User: The target is plasmid maintenance system killer protein: MRLEFAKAELRSLWEVEKFRIKGLDPEAVTAYRKKVNLLQAASSEVELRNFRALNLEKLKGDRQGQYSIRLTRKWRLILQFKTDHEGRVVVVLELCDYH

The starting nanobody, numbered sequentially along its chain, is: EVQLVESGGGLVQPGRSLTLSCAASGSISSSNLSGWYRQAPGKQRELVAAIMKGFEMYADSVKGRFTISRDNAKNSIYLQMNSLRPEDTALYYCARRGPSFTTDFYWGQGTQVTVSS

The two are predicted to dock like this:
Amino acid sequence: MRLEFAKAELRSLWEVEKFRIKGLDPEAVTAYRKKVNLLQAASSEVELRNFRALNLEKLKGDRQGQYSIRLTRKWRLILQFKTDHEGRVVVVLELCDYH
Amino acid sequence: EVQLVESGGGLVQPGRSLTLSCAASGSISSSNLSGWYRQAPGKQRELVAAIMKGFEMYADSVKGRFTISRDNAKNSIYLQMNSLRPEDTALYYCARRGPSFTTDFYWGQGTQVTVSS
């Protein structure tokens, strides 16, 4: 899928090897990069369900229409999917901490 | 430019094994995402397995049966396919992301795998 990022820092975290976000531990950075790479490699969110390690979940309530994937025990990545004239797009919305 | 050439496809009986190879004409970095995809007749191309430094993922349909690997000295990636089933019948492609995250994927021409009695 084509990647879009809601925030410039989320794109930089993926593209720039030395880029860091305060409070985001190295394990979460590694998981973020690996799993964002997998989002790019997959063709749709339906295909992502074939990868149980992502723990793709549809969200409810205030986040209706959004999805999450697990990065670590502490961190999730919030996603949105859309279709445009060039095909399916995954939007990387935010990093979500349980604490 | 990177050129990718797949090999190792063929006709095999259910329960047999095959090893697919993908040779690159250019250098493959362990940091670059590489993958095996397949396309069955009348279906969309699907990701089967992906590899990069310290990371491997498998589609649930092949997990435990297929193994992706990399040999950087030979500029090659492999797909070991065990316990093959008729539903694994497809044209198998290797793909590699270019050196930049904004670069398109390089694709091979594919190798046919047919699993039939």

All structures and binding changes here are computed predictions, unconfirmed by measurement.

The first step puts lysine in place of the binder's Phe105, a CDR3 residue resting against target Gln40. How does it rank against the start?

Advisor: Below it in predicted binding. Lysine only grazes target Gln40 and Ala41, and binder Arg97 loses its hydrogen bond to target Asn37. Either loss may contribute. The start remains the baseline.

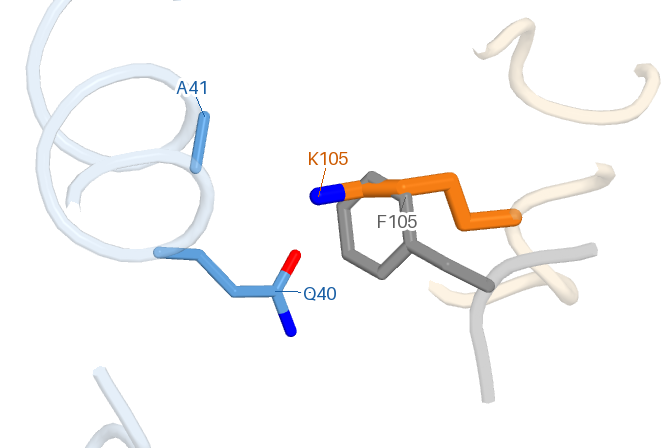
Lysine (orange) in place of Phe105 (gray), with target Gln40 and Ala41 (blue). The close-ups each come from a single predicted structure, whose polar contacts are dashed; the text goes by what most predictions agree on, which may be fewer bonds.

User: Binder Leu33 in CDR1 lies against target Asn37. Would glutamine in its place be worth keeping?

Advisor: No, predicted binding declines sharply. No reliable pose emerges, so a need for nonpolar packing here is only an inference.

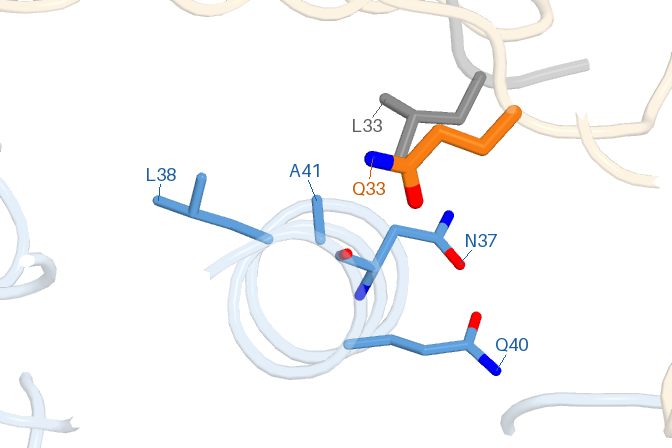
Glutamine in place of Leu33, with target Asn37, Leu38, Gln40 and Ala41.

User: Binder Arg97 in CDR3 hydrogen-bonds to target Asn37 and Gln40. Does valine in its place help, hurt or do neither?

Advisor: It hurts predicted binding badly. The binder cannot be placed with confidence, plausibly because valine is short and its side chain cannot form those bonds.

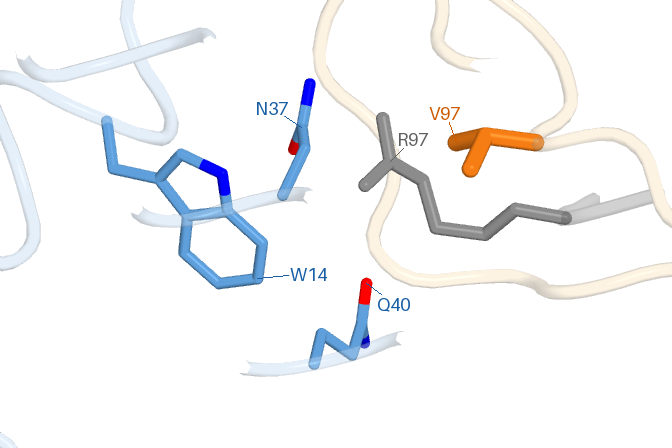
Valine in place of Arg97, with target Trp14, Asn37 and Gln40.

User: Binder Gly54 in CDR2 makes a backbone hydrogen bond to target Lys34. Is binding tighter with aspartate in its place?

Advisor: No, it is predicted to be weaker. The backbone bond persists, and no salt bridge forms with the lysine. The contacts do not explain the decline.

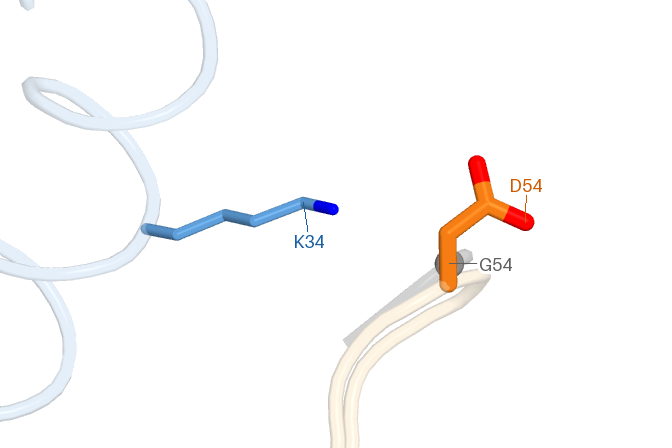
Aspartate in place of Gly54, with target Lys34.

User: Binder Phe101 in CDR3 nestles against target Trp14 and Glu15, and its backbone bonds to Gln40. What is the verdict on valine in its place?

Advisor: Unfavorable, with weaker modelled binding. Valine holds no lasting contact with the target, suggesting that the larger ring helps seat this loop.

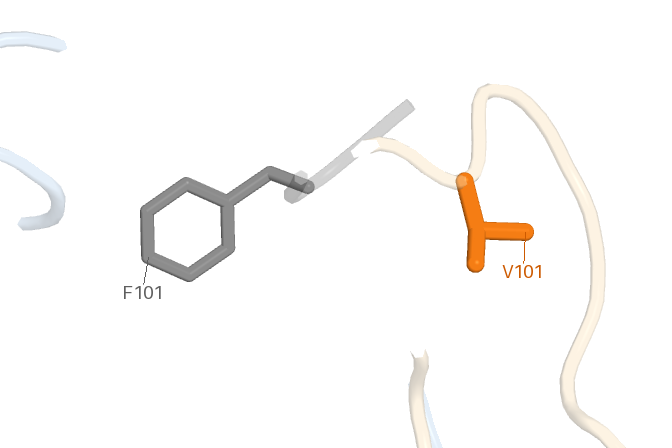
Valine in place of Phe101, with the old binder overlaid on the new pose and no target residue near enough to draw.

User: Binder Tyr58 in CDR2 only brushes target Asn50 and Phe51. Which way does binding move with methionine in its place?

Advisor: Downward, in the prediction. Methionine brushes the same residues, but binder Phe105 loses its packing against target Gln40. The tyrosine may support the interface indirectly.

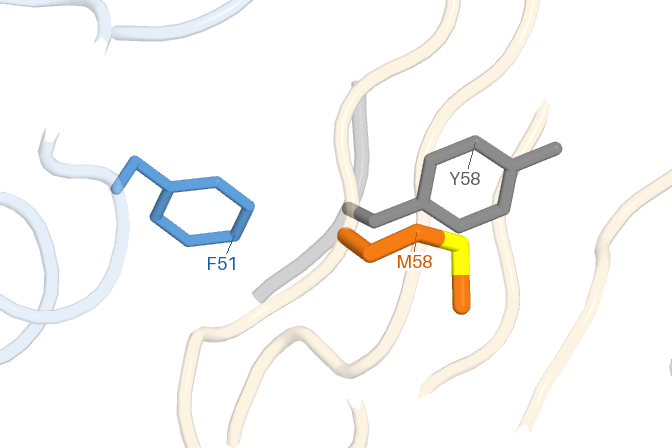
Methionine in place of Tyr58, with target Phe51.

User: How does glycine in place of binder Phe101 rank, given that residue's contacts with target Trp14, Glu15 and Gln40?

Advisor: Below the baseline in computed binding. Only a faint touch on target Glu15 remains. Removing the side chain probably costs packing and may loosen the loop.

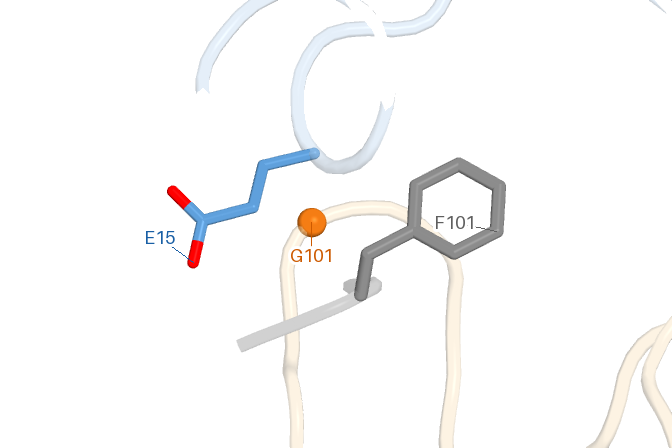
Glycine in place of Phe101, with target Glu15 and the old binder overlaid on the new pose.

User: Binder Asp104 in CDR3 has no stable target contact. Would phenylalanine in its place be worth adopting?

Advisor: Yes, predicted binding improves, and this becomes the baseline. Phe104 has no stable contact either, but the backbone of binder Thr102 gains a hydrogen bond to target Gln40. The benefit may come from how the loop settles.

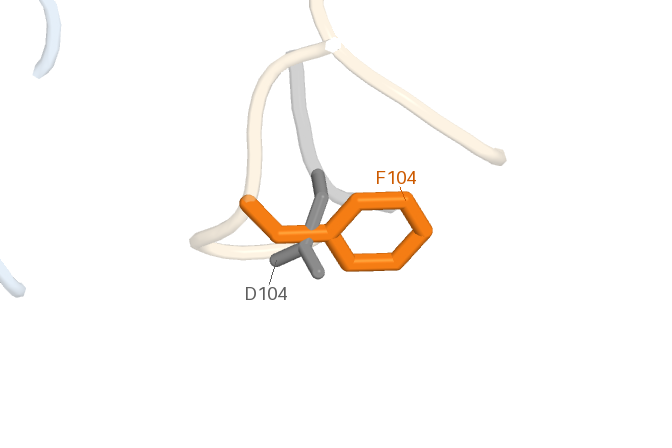
Phenylalanine in place of Asp104, with no target residue near enough to draw.

User: On that baseline, how do you rate asparagine in place of binder Phe105, which still leans on target Gln40?

Advisor: It helps predicted binding and is carried forward. Asn105 makes no persistent contact, but binder Phe104 now meets target Ala41, and the backbone bond from binder Phe101 to target Gln40 is regained. The loop seems to adjust around Phe104. The earlier lysine has Asp104 as its neighbor, so the opposite outcomes could reflect either side chain or context.

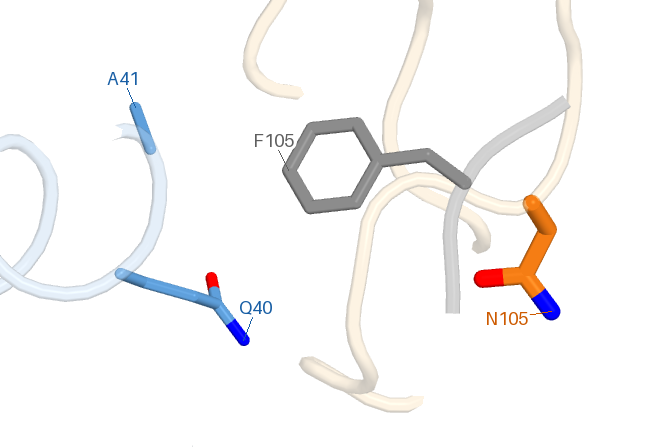
Asparagine in place of Phe105, with target Gln40 and Ala41.

User: Binder Met52 in CDR2 now just skims target Asn37. Does phenylalanine in its place bind more tightly?

Advisor: Yes, it is predicted to, and the mutation joins the baseline. The ring lies against target Arg33 and Asn37. A broad, rigid side chain probably covers this stretch of helix better than flexible methionine.

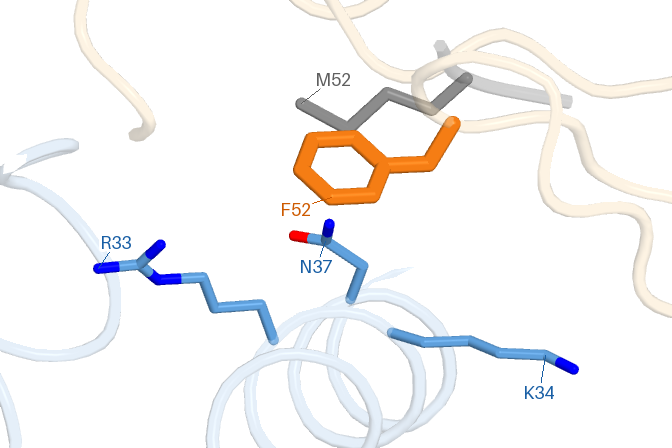
Phenylalanine in place of Met52, with target Arg33, Lys34 and Asn37.

User: Binder Phe101 contacts target Trp14, Glu15 and Gln40 in this baseline too. What is the verdict on valine in its place now?

Advisor: Unfavorable again, with weaker predicted binding. This time valine keeps both the packing partners and the backbone bond, so lost contacts do not explain it. Its smaller surface may simply bury less of the target.

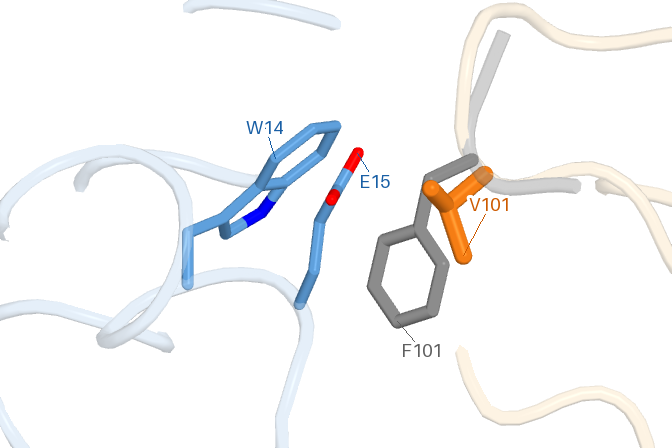
Valine in place of Phe101, with target Trp14 and Glu15.

User: Starting from those same contacts, which direction does binding take with aspartate in place of Phe101?

Advisor: Steeply downward, as modelled. Aspartate forms a salt bridge with target Arg11 and keeps the Trp14 contact and the backbone bond to Gln40, while binder Arg97 gains packing against that glutamine. However, the new negative charge sits near target Glu15. Repulsion and the loss of the ring likely outweigh the gains.

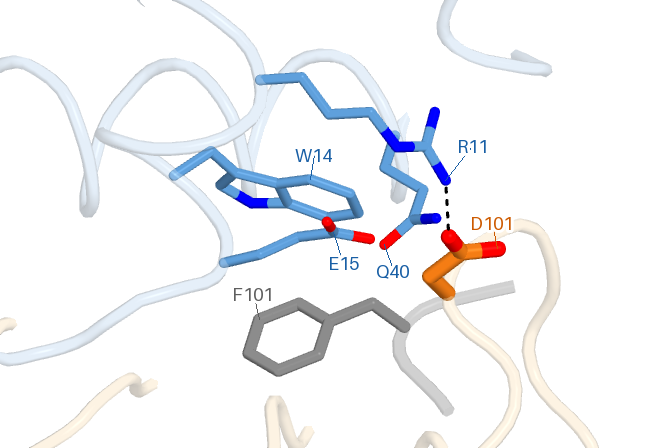
Aspartate in place of Phe101, with target Arg11, Trp14, Glu15 and Gln40.

User: Where does glutamine in place of binder Arg97 rank, given the arginine's hydrogen bonds to target Asn37 and Gln40?

Advisor: Far below the baseline in predicted binding. Glutamine bonds only to Gln40. Binder Phe52 also loses target Arg33, binder Phe101 loses target Glu15, and binder Lys53 loses its salt bridge with target Glu17. New packing of binder Leu33 against target Ala41 and a backbone bond from binder Glu56 to target Lys34 do not compensate. Taken with the valine result, this suggests that arginine's reach and bonding hold the wider interface in position.

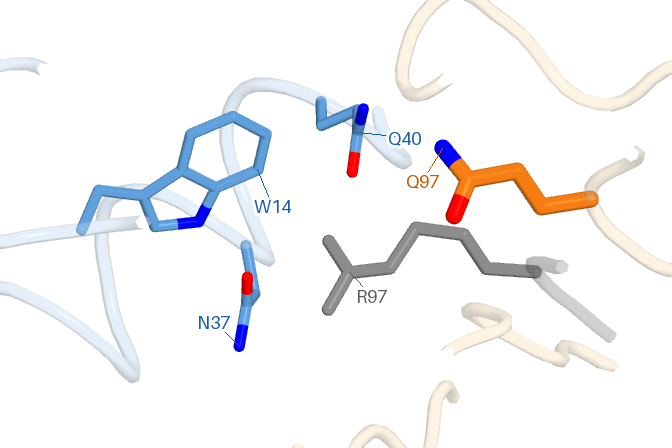
Glutamine in place of Arg97, with target Trp14, Asn37 and Gln40.

User: Binder Met57 in CDR2 sits against target Lys34 and Leu38. Would tryptophan in its place be worth keeping?

Advisor: No, binding is expected to decline. Tryptophan keeps those partners and also reaches target Lys35, Phe51 and Leu54, so the contacts alone do not explain it. Its bulk may fit awkwardly.

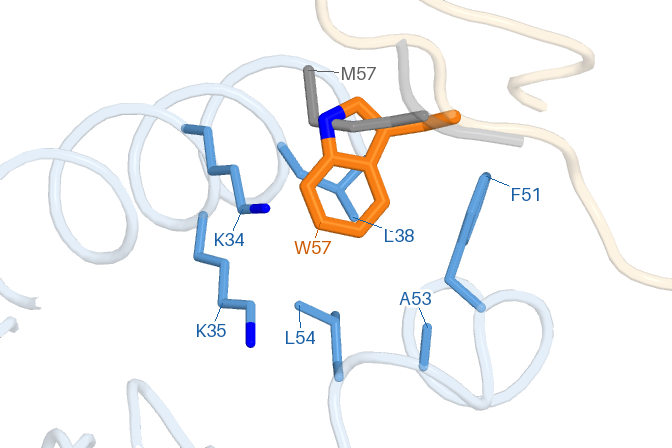
Tryptophan in place of Met57, with target Lys34, Lys35, Leu38, Phe51, Ala53 and Leu54.

User: How do you rate valine in place of binder Leu33, which rests on target Asn37?

Advisor: It hurts predicted binding, although valine still meets Asn37. With glutamine also disfavored, leucine's combination of length and nonpolar character may be what matters.

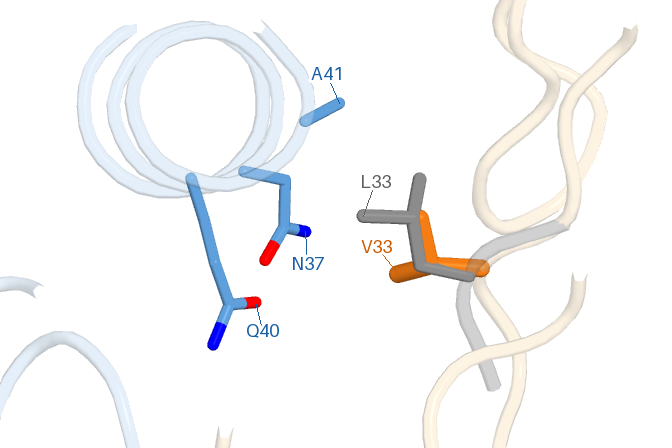
Valine in place of Leu33, with target Asn37, Gln40 and Ala41.

User: Is binding tighter with aspartate in place of binder Met57, the residue against target Lys34 and Leu38?

Advisor: No, computed binding is weaker. Aspartate touches both and adds a salt bridge with Lys34, but binder Phe52 loses contact with target Arg33. A charge beside target Leu38 may be costly, whereas methionine is nonpolar and more pliable than tryptophan.

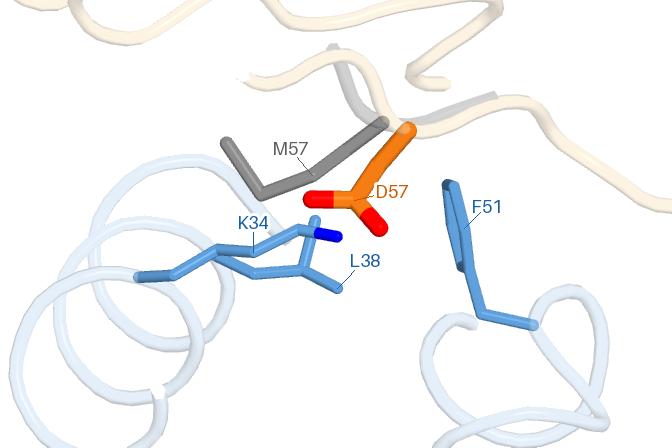
Aspartate in place of Met57, with target Lys34, Leu38 and Phe51.

User: Binder Phe52 covers target Arg33 and Asn37. What is the verdict on leucine in its place?

Advisor: Strongly unfavorable, with much weaker predicted binding and no dependable pose to inspect. Since methionine also trails phenylalanine, the flat ring probably offers something that hydrophobicity alone does not.

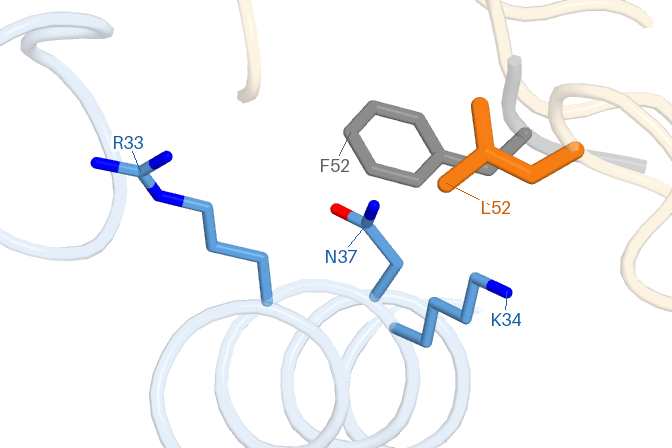
Leucine in place of Phe52, with target Arg33, Lys34 and Asn37.

User: Which design is best overall, and what does this target want from a binder?

Advisor: The best carries phenylalanine in place of Met52, phenylalanine in place of Asp104 and asparagine in place of Phe105. It has a confidently modelled interface and is predicted to bind far better than the start.

Its sequence is: EVQLVESGGGLVQPGRSLTLSCAASGSISSSNLSGWYRQAPGKQRELVAAIFKGFEMYADSVKGRFTISRDNAKNSIYLQMNSLRPEDTALYYCARRGPSFTTFNYWGQGTQVTVSS

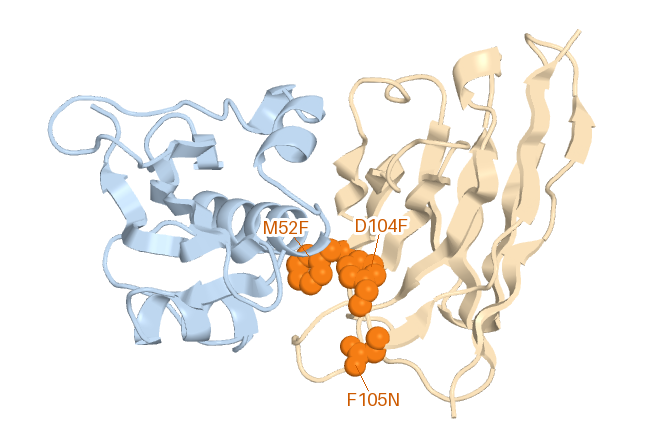
The whole final complex, with the target pale blue, the binder pale orange and side chains that differ from the start as orange spheres.

The predictions favor a binder whose Arg97 hydrogen-bonds to target Asn37 and Gln40, supported by well-fitted nonpolar side chains. Those are leucine at 33 against target Asn37, phenylalanine at 52 against target Arg33 and Asn37, methionine at 57 against target Lys34 and Leu38, and phenylalanine at 101 against target Trp14 and Glu15. In CDR3, they also favor Phe104 beside Asn105, with the loop's backbone bonding to target Gln40.

Binder Tyr37, Leu47 and Asp60 add framework contacts around target Ala41, Phe51 and Arg52, and binder Lys53 pairs with target Glu17, though no step tests these positions.

The predictions disfavor shortening binder Arg97, shrinking Leu33 or making it polar, removing the rings at 52, 58 or 101, and putting tryptophan at 57. They also disfavor aspartate at 54, 57 or 101, even where it gains a salt bridge.